The target is a bacterial NusG domain-containing protein.

Target sequence: MIKMKPGDWLILFLSLLLVPLSWSMTQSDSGAVAAIEVTVGDQPPVVYSIKDPQQITVAGDIGNSVIEIRDGRVRMISSPGKRQLCVLSGWHQQSGDNIVCLPNKVGVSLISNRERFDGINF

Starting antibody Fv (heavy chain H: and light chain L:, each numbered sequentially; target residues take no prefix): VH: EVQLVQSGAEVKKPGESLKISCKGSGYSFTNFFIGWVRQMPGKGLEWMGIINPSDSYTRYSPSFQGQVTISADKSISTAYLQWSSLKASDTAMYYCARTGVIVRSGKYGPYWGQGTLVTVSS VL: QSVLTQPPSVSGAPGQRVTISCTGSSSNIGDGYGVHWYQQLPGTAPKLLIYGDNGRPSGVPDRFSGSKSGTSASLAITGLQSEDEADYYCQSYDGSLSGKVFGGGTKLTVL

In silico complex, binder last:
């Protein structure tokens, strides 16, 4: 039979509180998507706001890919190639999401303000 | 090859309605957003709003929300900018533009129409 | 008042280098949003000159270049020519206004 003193309960409670509190603070700092980075092959990315509705046409290795930003979300609406995995993945709106169209070598990365400033844009 | 041809200059009186047009050719009209930009006499450029001709998704700058209507007829590859009641302060040059920055490709956006001069005076 | 501030005019002699500034704030350029530059020749529609801070569309001479630092961007024109005489506009996105914003424009005069 394990006996726990009042101090043991306090330590357990504080430990249980620290995990969700740390999680909450981390999520709040890096959770919201602010921008997307569009890459083609090995070229430097171009940054667009997720809140700026537009279409972006990108010439990849085998043809044009068309990216749509709408209502704080982004998707690939068309891309050349038989495997349409990047188009079929639909809308993305979470920081850390990626859309990759491999035949065309076009990528879209969804990033938060924290990720943008930590990386220092060139 | 890509062309945006706007309707001709207009002279109107305050209180009259007006609908100006922007016809796109040389590309798949429904694949790109059309944006409208105002340039008042002797002034700079002002973003007004956009439309996706494929599904009529429309977004306005806050300054123009409720002041104009943006629409499109995809069957004739035409976008429209429309006022129900013109004011003298609506006197300006109005441009349509095909939006979509083409990153590192041979074709370049946005493509602009030639402009439509609208004069509103008594 | 434009959200992005540009000098009303700049001038230079043929062959010289000129720069046009575009000053924003922490809610637009300072948040890292791309800066685009347009050239508007007299009596014509604007034309994209620079995209995404420093990208140059095909057909734009390499004597045009863009840069960005902090809350400001700059367009540089080297080897100035008489046909460069035009109005130049910067454009970005402003998160507090939730929209595209333009600079007030700069008239370039070639002496």
């Amino acid at each position: 039979m394990i006996k726990m003193k009042p101090g043991d309960w306090l330590i357990l409670f504080l430990s249980l509180l620290l995990v969700p509190l740390s999680w909450s603070m981390t999520q709040s700092d890096s959770g919201a998507v602010a921008a997307i980075e569009v890459t083609v092959g090995d070229q430097p990315p171009v940054v667009y706001s997720i809140k700026d509705p537009q279409q972006i046409t990108v010439a990849g290795d085998i043809g044009n890919s068309v990216i749509e930003i709408r209502d704080g979300r982004v998707r690939m609406i068309s891309s050349p190639g038989k495997r349409q995995l990047c188009v079929l993945s639909g809308w993305h709106q979470q920081s850390g999401d990626n859309i990759v169209c491999l035949p065309n070598k076009v990528g879209v990365s969804l990033i938060s303000n924290r990720e943008r400033f930590d990386g220092i844009n060139f | 090859e890509v062309q945006l041809v706007q309707s001709g200059a207009e002279v109107k009186k305050p209180g009259e309605s007006l609908k100006i047009s922007c016809k796109g050719s040389g590309y798949s009209f429904t694949n790109f957003f059309i944006g409208w930009v105002r340039q008042m006499p002797g002034k700079g450029l002002e973003w007004m709003g956009i439309i996706n001709p494929s599904d009529s998704y429309t977004r306005y700058s806050p300054s123009f929300q409720g002041q104009v209507t943006i629409s499109a007829d995809k069957s004739i590859s035409t976008a429209y900018l429309q006022w129900s009641s013109l004011k003298a302060s609506d006197t300006a040059m109005y441009y349509c533009a095909r939006t979509g920055v083409i990153v590192r490709s041979g074709k370049y956006g946005p493509y602009w129409g030639q402009g439509t001069l609208v004069t509103v005076s008594s | 008042q434009s959200v992005l501030t540009q000098p009303p005019s700049v001038s230079g002699a043929p062959g010289q280098r000129v720069t046009i500034s575009c000053t924003g704030s922490s809610s637009n350029i300072g948040d890292g949003y791309g800066v685009h530059w347009y050239q508007q020749l007299p009596g014509t529609a604007p034309k994209l000159l620079i995209y995404g801070d420093n990208g140059r569309p095909s057909g734009v001479p390499d004597r045009f270049s863009g840069s960005k630092s902090g809350t400001s961007a700059s367009l540089a024109i080297t080897g100035l020519q008489s046909e460069d005489e035009a109005d130049y506009y910067c454009q970005s996105y402003d998160g507090s206004l939730s929209g595209k914003v333009f600079g007030g424009g700069t008239k370039l005069t070639v002496l």

Every structure and effect described here is a computed prediction, and none comes from measurement.

## Variant 1

What does H:p.Pro110Gly + L:p.Gly34Ser do to the starting design?

Result: Predicted binding is stronger, and this variant becomes the baseline. In CDR-L1, L:Gly34 only grazes the target's strand residue Val47. L:Ser34 rests against it and forms two hydrogen bonds to its backbone, one from its own backbone, while L:Tyr51 gains contact with Val46. Position H:110 has no steady contact before or after, so the serine seems the likelier contributor, though this pair cannot establish that.

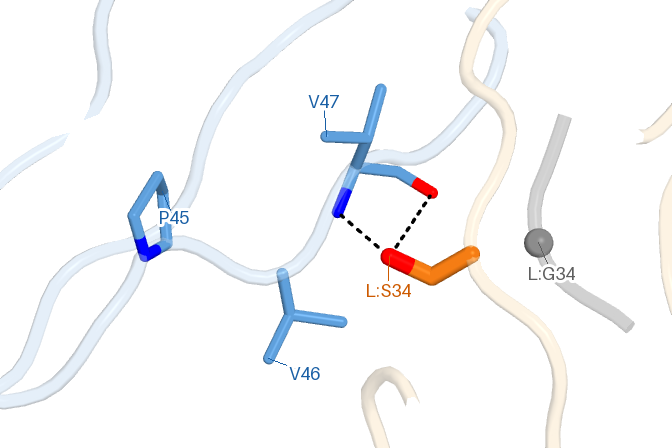
L:p.Gly34Ser beside Val46 and Val47, with the old side chain gray, the new one orange and target residues blue. Throughout, dashed lines are the polar contacts of just the one model drawn; the text follows the consensus of the predictions, so the two can differ.

## Variant 2

How does H:p.Phe33Tyr + L:p.Tyr93Arg + L:p.Lys100Asn compare with the baseline?

Result: Computed binding goes down sharply, and the complex cannot be modelled reliably. In the baseline, H:Phe33 lies against Gln54, Gln55 and Glu68, L:Tyr93 covers Ser49, Lys51 and Asp52, and L:Lys100 forms a salt bridge with Asp52. Asparagine cannot keep that charge pair, and arginine might repel Lys51, but the three effects are not separated here.

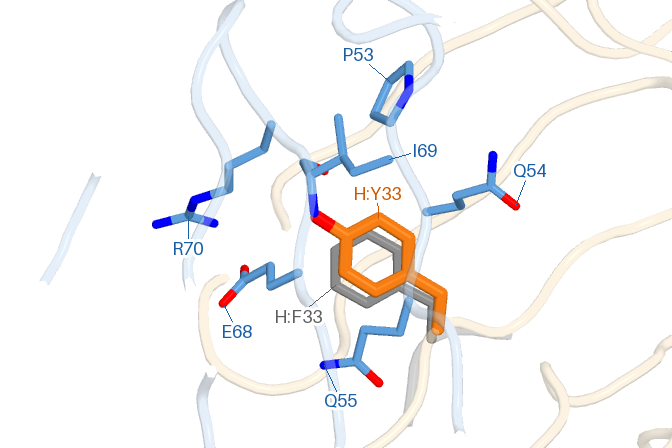
H:p.Phe33Tyr overlaid on the earlier pose, near Gln54, Gln55 and Glu68.

## Variant 3

What happens with L:p.Ser34Gly alone?

Result: Predicted binding is much weaker, so the serine stays. No dependable structure emerges, but the mutation removes the side chain that sits against Val47. Glycine's flexibility may also loosen the backbone pairing there.

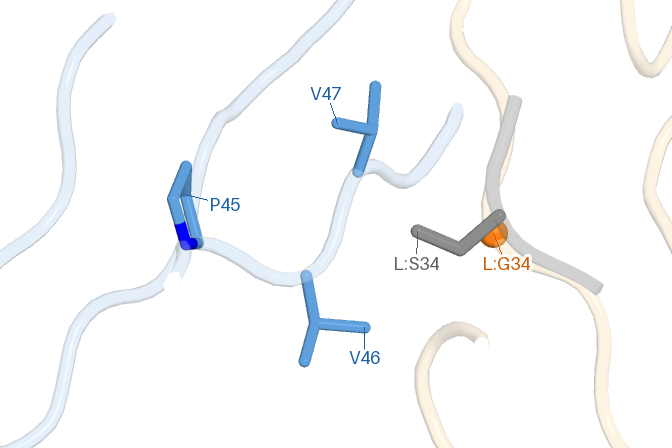
L:p.Ser34Gly overlaid on the earlier pose, beside Pro45, Val46 and Val47.

## Variant 4

Where do two amides, H:p.Asp55Gln + L:p.Tyr93Asn, take the design?

Result: Computed binding goes far down, leaving the binder's placement uncertain. In CDR-H2, H:Asp55 forms a salt bridge with Arg70 that neutral glutamine cannot reproduce. Asparagine at L:93 offers Ser49, Lys51 and Asp52 less surface than a ring does. Either loss could be responsible.

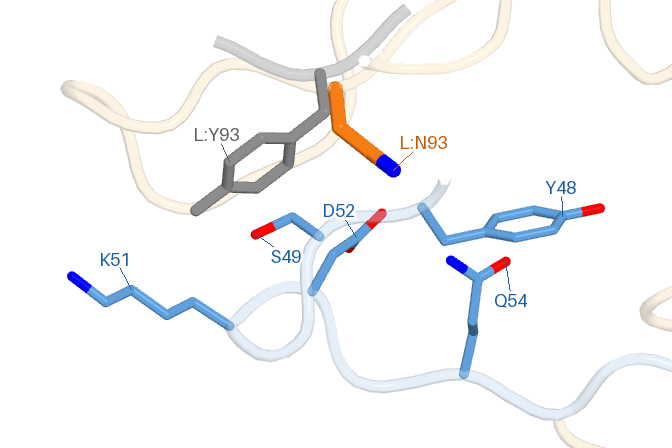
L:p.Tyr93Asn on the earlier pose, with Ser49, Lys51 and Asp52.

## Variant 5

What should we expect from H:p.Asn52Asp + H:p.Gly100Ala + L:p.Ser34His?

Result: This variant has far weaker predicted binding and no trustworthy pose. Histidine may be too bulky for the serine's place against Val47, and H:Asp52 would put a negative charge near Glu68. Alanine adds a methyl group where H:Gly100 skims Gln54 through Thr57. Any of these might contribute.

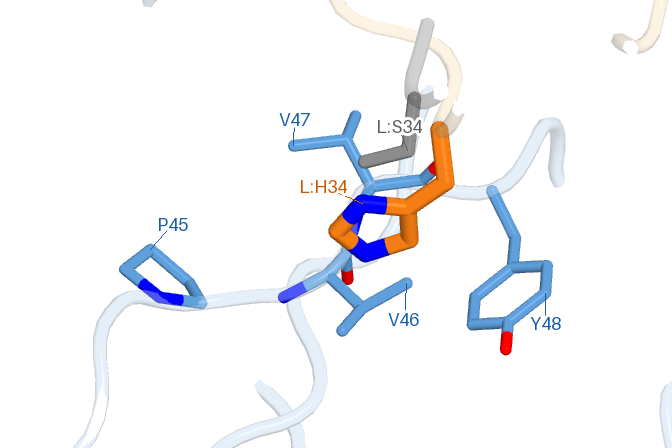
L:p.Ser34His on the earlier pose, alongside Pro45 through Tyr48.

## Variant 6

How does the single mutation H:p.Tyr57Asn fare?

Result: Computed binding goes down steeply. H:Tyr57, in CDR-H2, lies across Pro53, Arg70 and Asp71 and hydrogen-bonds to Asp71. The variant gives no reliable structure, but asparagine is probably too short to supply both the packing and the bond.

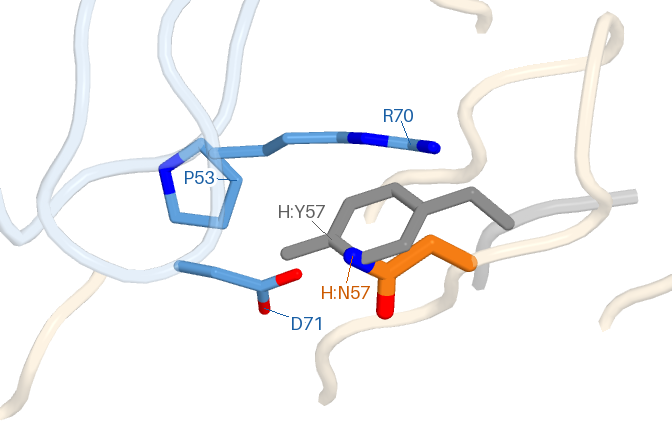
H:p.Tyr57Asn superposed on the earlier pose, near Pro53, Arg70 and Asp71.

## Variant 7

And what about a ring at that position, with H:p.Tyr57His?

Result: Again predicted binding is much weaker and the pose is unresolved, so tyrosine stays. A ring alone is apparently insufficient. The larger face of tyrosine, the reach of its hydroxyl to Asp71, or both, seem to matter.

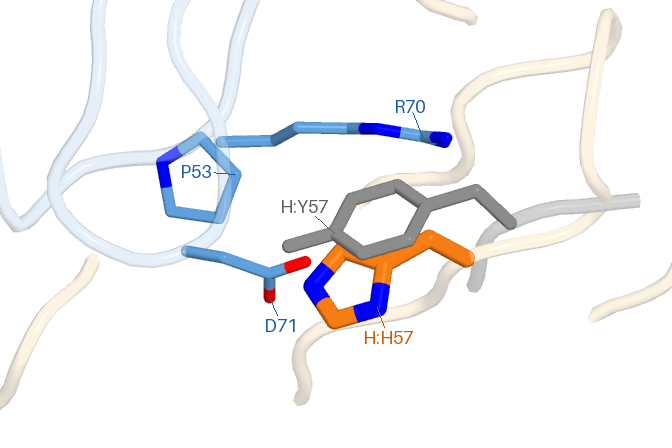
H:p.Tyr57His superposed on the earlier pose, near Pro53, Arg70 and Asp71.

## Variant 8

What does H:p.Phe33Tyr do by itself?

Result: Computed binding goes up, and the mutation joins the baseline. This CDR-H1 residue keeps its contacts with Gln54, Gln55 and Glu68, including the backbone hydrogen bond with Gln55. It adds a hydrogen bond to Glu68, whose carboxylate is a natural partner for the new hydroxyl. The loss in variant 2 therefore probably comes from one or both light-chain mutations.

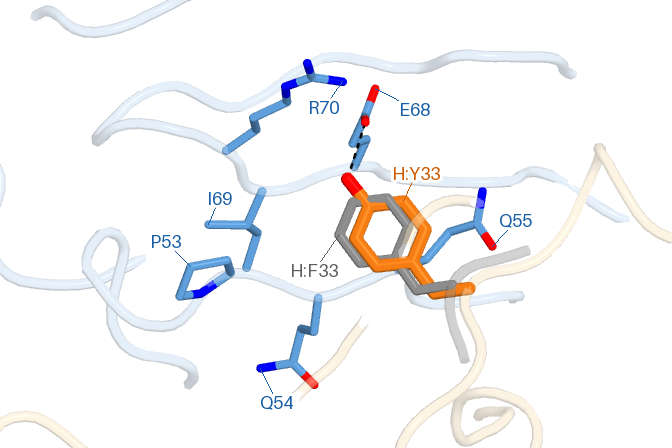
H:p.Phe33Tyr among Gln54, Gln55 and Glu68.

## Variant 9

With H:Tyr33 in place, what is the effect of L:p.Ser34Gly?

Result: Predicted binding is far weaker, and the baseline stands. L:Gly34 makes no lasting contact, so the hydrogen bonds to Val47 disappear. Elsewhere, H:Arg59 loses its salt bridge with Asp71, while H:Asn52 gains a hydrogen bond to Glu68. The predictions thus favor serine in both backgrounds.

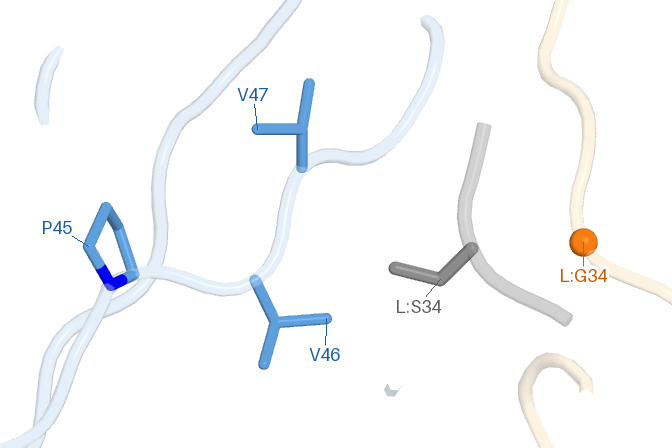
L:p.Ser34Gly next to Pro45, Val46 and Val47.

## Variant 10

Which way does H:p.Gly100Tyr + L:p.Tyr33His move the prediction?

Result: Computed binding goes down a long way, with no credible pose to inspect. In the baseline, H:Gly100 of CDR-H3 forms a backbone-to-backbone hydrogen bond with Thr57, an approach that may leave no room for tyrosine. Histidine also shrinks the ring that L:Tyr33 sets against Tyr48 and Ser49. Their separate costs are unknown.

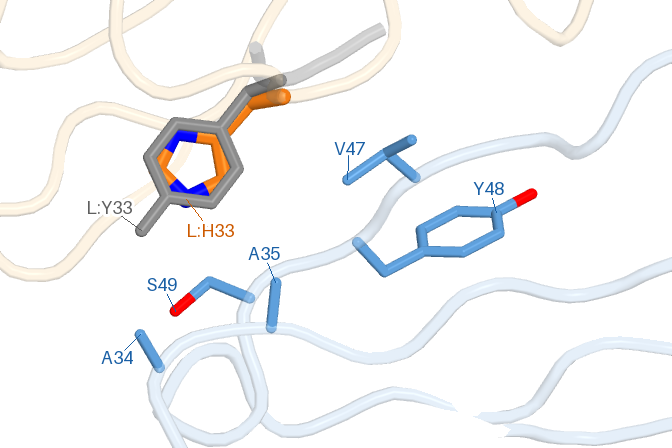
L:p.Tyr33His placed on the earlier pose, by Val47, Tyr48 and Ser49.

## Variant 11

What follows from H:p.Asn31Tyr + H:p.Thr99Ile?

Result: Much weaker predicted binding follows, and the bound arrangement is uncertain. H:Asn31 has a backbone hydrogen bond with Gln55, which H:Thr99 only brushes. Larger, more hydrophobic side chains might disturb this polar spot, but the contacts give no clear explanation.

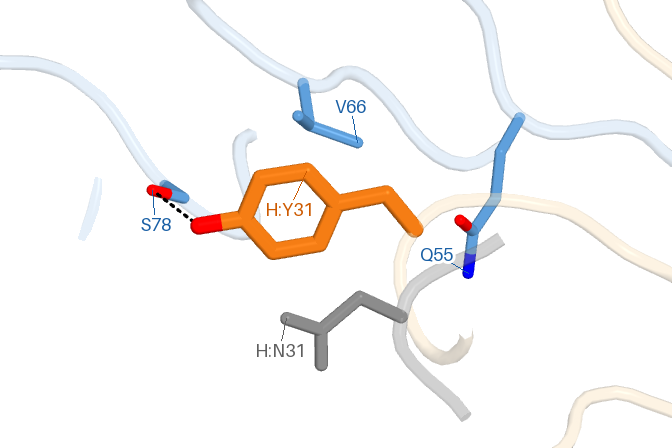
H:p.Asn31Tyr with Gln55, Val66 and Ser78.

## Variant 12

How does the design respond to L:p.Tyr33Trp?

Result: Computed binding is essentially unchanged, and the baseline keeps tyrosine. Tryptophan retains the contacts with Tyr48 and Ser49 and extends to Ala35 and Val47. There appears to be room for a larger ring, but touching more residues brings no evident benefit.

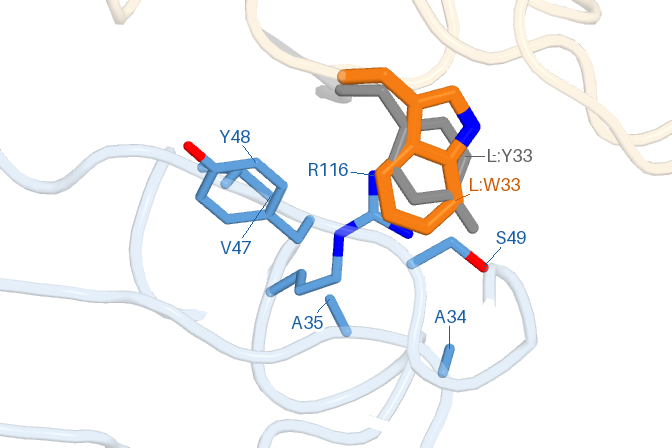
L:p.Tyr33Trp near Ala35, Val47, Tyr48 and Ser49.

## Variant 13

What comes of H:p.Arg104His + L:p.Tyr33Gln + L:p.Tyr93Gln?

Result: Predicted binding is much weaker. H:His104 hydrogen-bonds to Gln43 but lacks the arginine's salt bridge with Asp61. L:Gln33 trades packing against Tyr48 and Ser49 for a hydrogen bond to Ser49, while L:Gln93 leaves Ser49 and bonds to the Lys51 backbone.

Other contacts shift too. H:Asn31 and H:Tyr33 lose their backbone hydrogen bonds with Gln55, H:Asn52 gains bonds to Gln55 and Glu68, and Pro53 meets H:Tyr33 in place of H:Tyr57. The new polar contacts apparently cannot repay the losses, though no single mutation can be blamed.

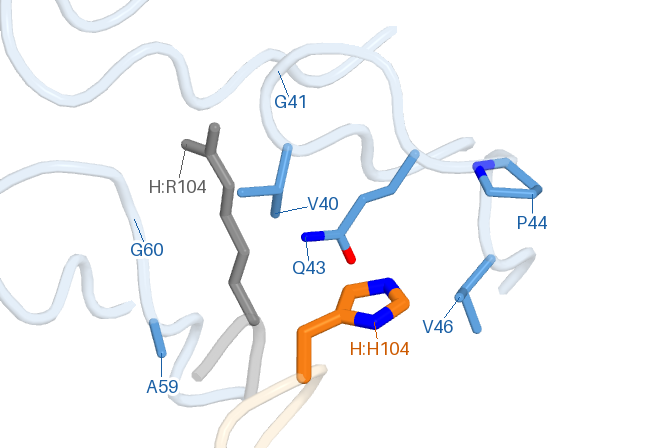
H:p.Arg104His near Val40, Gln43 and Gly60.

## Variant 14

What if two rings become aliphatic side chains, as in H:p.Tyr33Ile + H:p.Tyr57Leu?

Result: Computed binding goes down heavily, and no convincing complex is predicted. Neither replacement can make the tyrosines' side-chain hydrogen bonds to Glu68 and Asp71. Branched chains may also fit these surfaces less well than flat rings do.

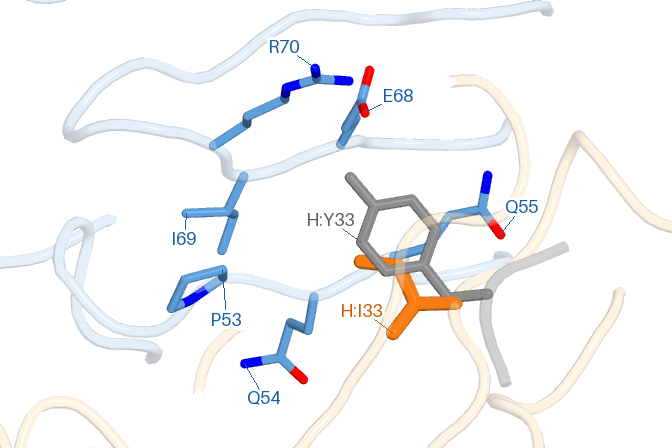
H:p.Tyr33Ile set on the earlier pose, near Gln54, Gln55 and Glu68.

## Variant 15

How does H:p.Asn31Asp + H:p.Val103Ile + L:p.Lys100Arg turn out?

Result: Predicted binding is stronger, and all three mutations enter the baseline. In CDR-L3, L:Arg100 keeps the salt bridge with Asp52, reaches Gln54 and hydrogen-bonds to the Pro53 backbone, as suits its broad guanidinium group. H:Asp31 preserves the backbone bond with Gln55, and H:103 exchanges a faint contact with Gln43 for one with Ala59. Elsewhere, H:Tyr33 gains contact with Pro53 and H:Asn52 bonds to Glu68. Arginine is a plausible source of the gain, but it is not tested alone.

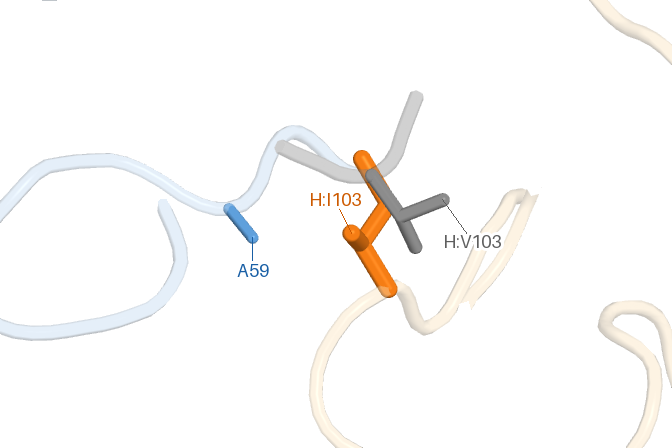
H:p.Val103Ile beside Ala59.

## Variant 16

What is the effect of L:p.Tyr33Gly?

Result: Computed binding goes down greatly, so tyrosine is retained. Glycine loses the contacts with Tyr48 and Ser49, L:Ser34 loses its backbone pairing with Val47, and L:Tyr93 leaves Ser49. New contacts do not compensate: H:Ile103 meets Tyr48, and Lys51 gains a salt bridge with L:Asp31 and a backbone hydrogen bond from L:Tyr93. Since tryptophan is tolerated, a large ring here probably both covers the strand and steadies CDR-L1.

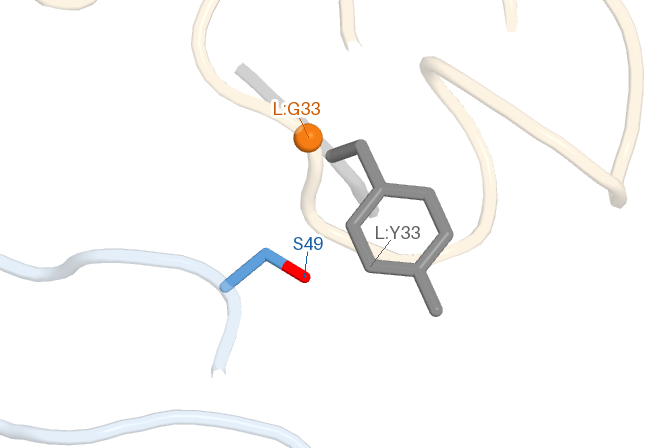
L:p.Tyr33Gly near Ser49, with the previous binder overlaid on the new pose.

## What this target wants

The best design is variant 15, with far stronger predicted binding than the start and a confidently modelled interface. It carries H:p.Asn31Asp + H:p.Phe33Tyr + H:p.Val103Ile + H:p.Pro110Gly + L:p.Gly34Ser + L:p.Lys100Arg.

Final sequence: VH: EVQLVQSGAEVKKPGESLKISCKGSGYSFTDFYIGWVRQMPGKGLEWMGIINPSDSYTRYSPSFQGQVTISADKSISTAYLQWSSLKASDTAMYYCARTGVIIRSGKYGGYWGQGTLVTVSS VL: QSVLTQPPSVSGAPGQRVTISCTGSSSNIGDGYSVHWYQQLPGTAPKLLIYGDNGRPSGVPDRFSGSKSGTSASLAITGLQSEDEADYYCQSYDGSLSGRVFGGGTKLTVL

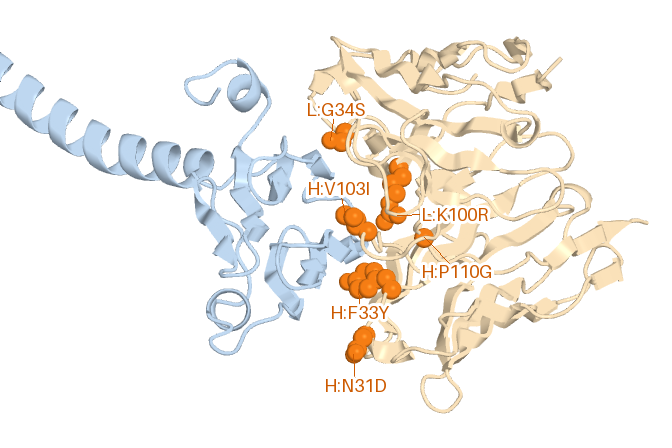
The final complex, with the target pale blue, the binder pale orange and side chains that differ from the start as orange spheres.

Along the strand from Val47 to Ser49, the predictions favor serine at L:34 to bond with the target backbone and a large aromatic residue at L:33. Around Pro53, they favor tyrosines at H:33 and H:57, combining ring packing with hydrogen bonds to Glu68 and Asp71.

The favored design also sets L:Tyr93 against Ser49, Lys51 and Asp52, and matches charges: L:Arg100 with Asp52, H:Asp55 with Arg70, and H:Arg59 with Asp71. Support for these is less direct, coming from combined mutations or from contacts alone.

The predictions argue most clearly against glycine at L:33 or L:34 and against asparagine or histidine at H:57. More tentatively, they discourage adding bulk at H:100, neutralizing salt bridges, and exchanging interface tyrosines for amides or aliphatic side chains.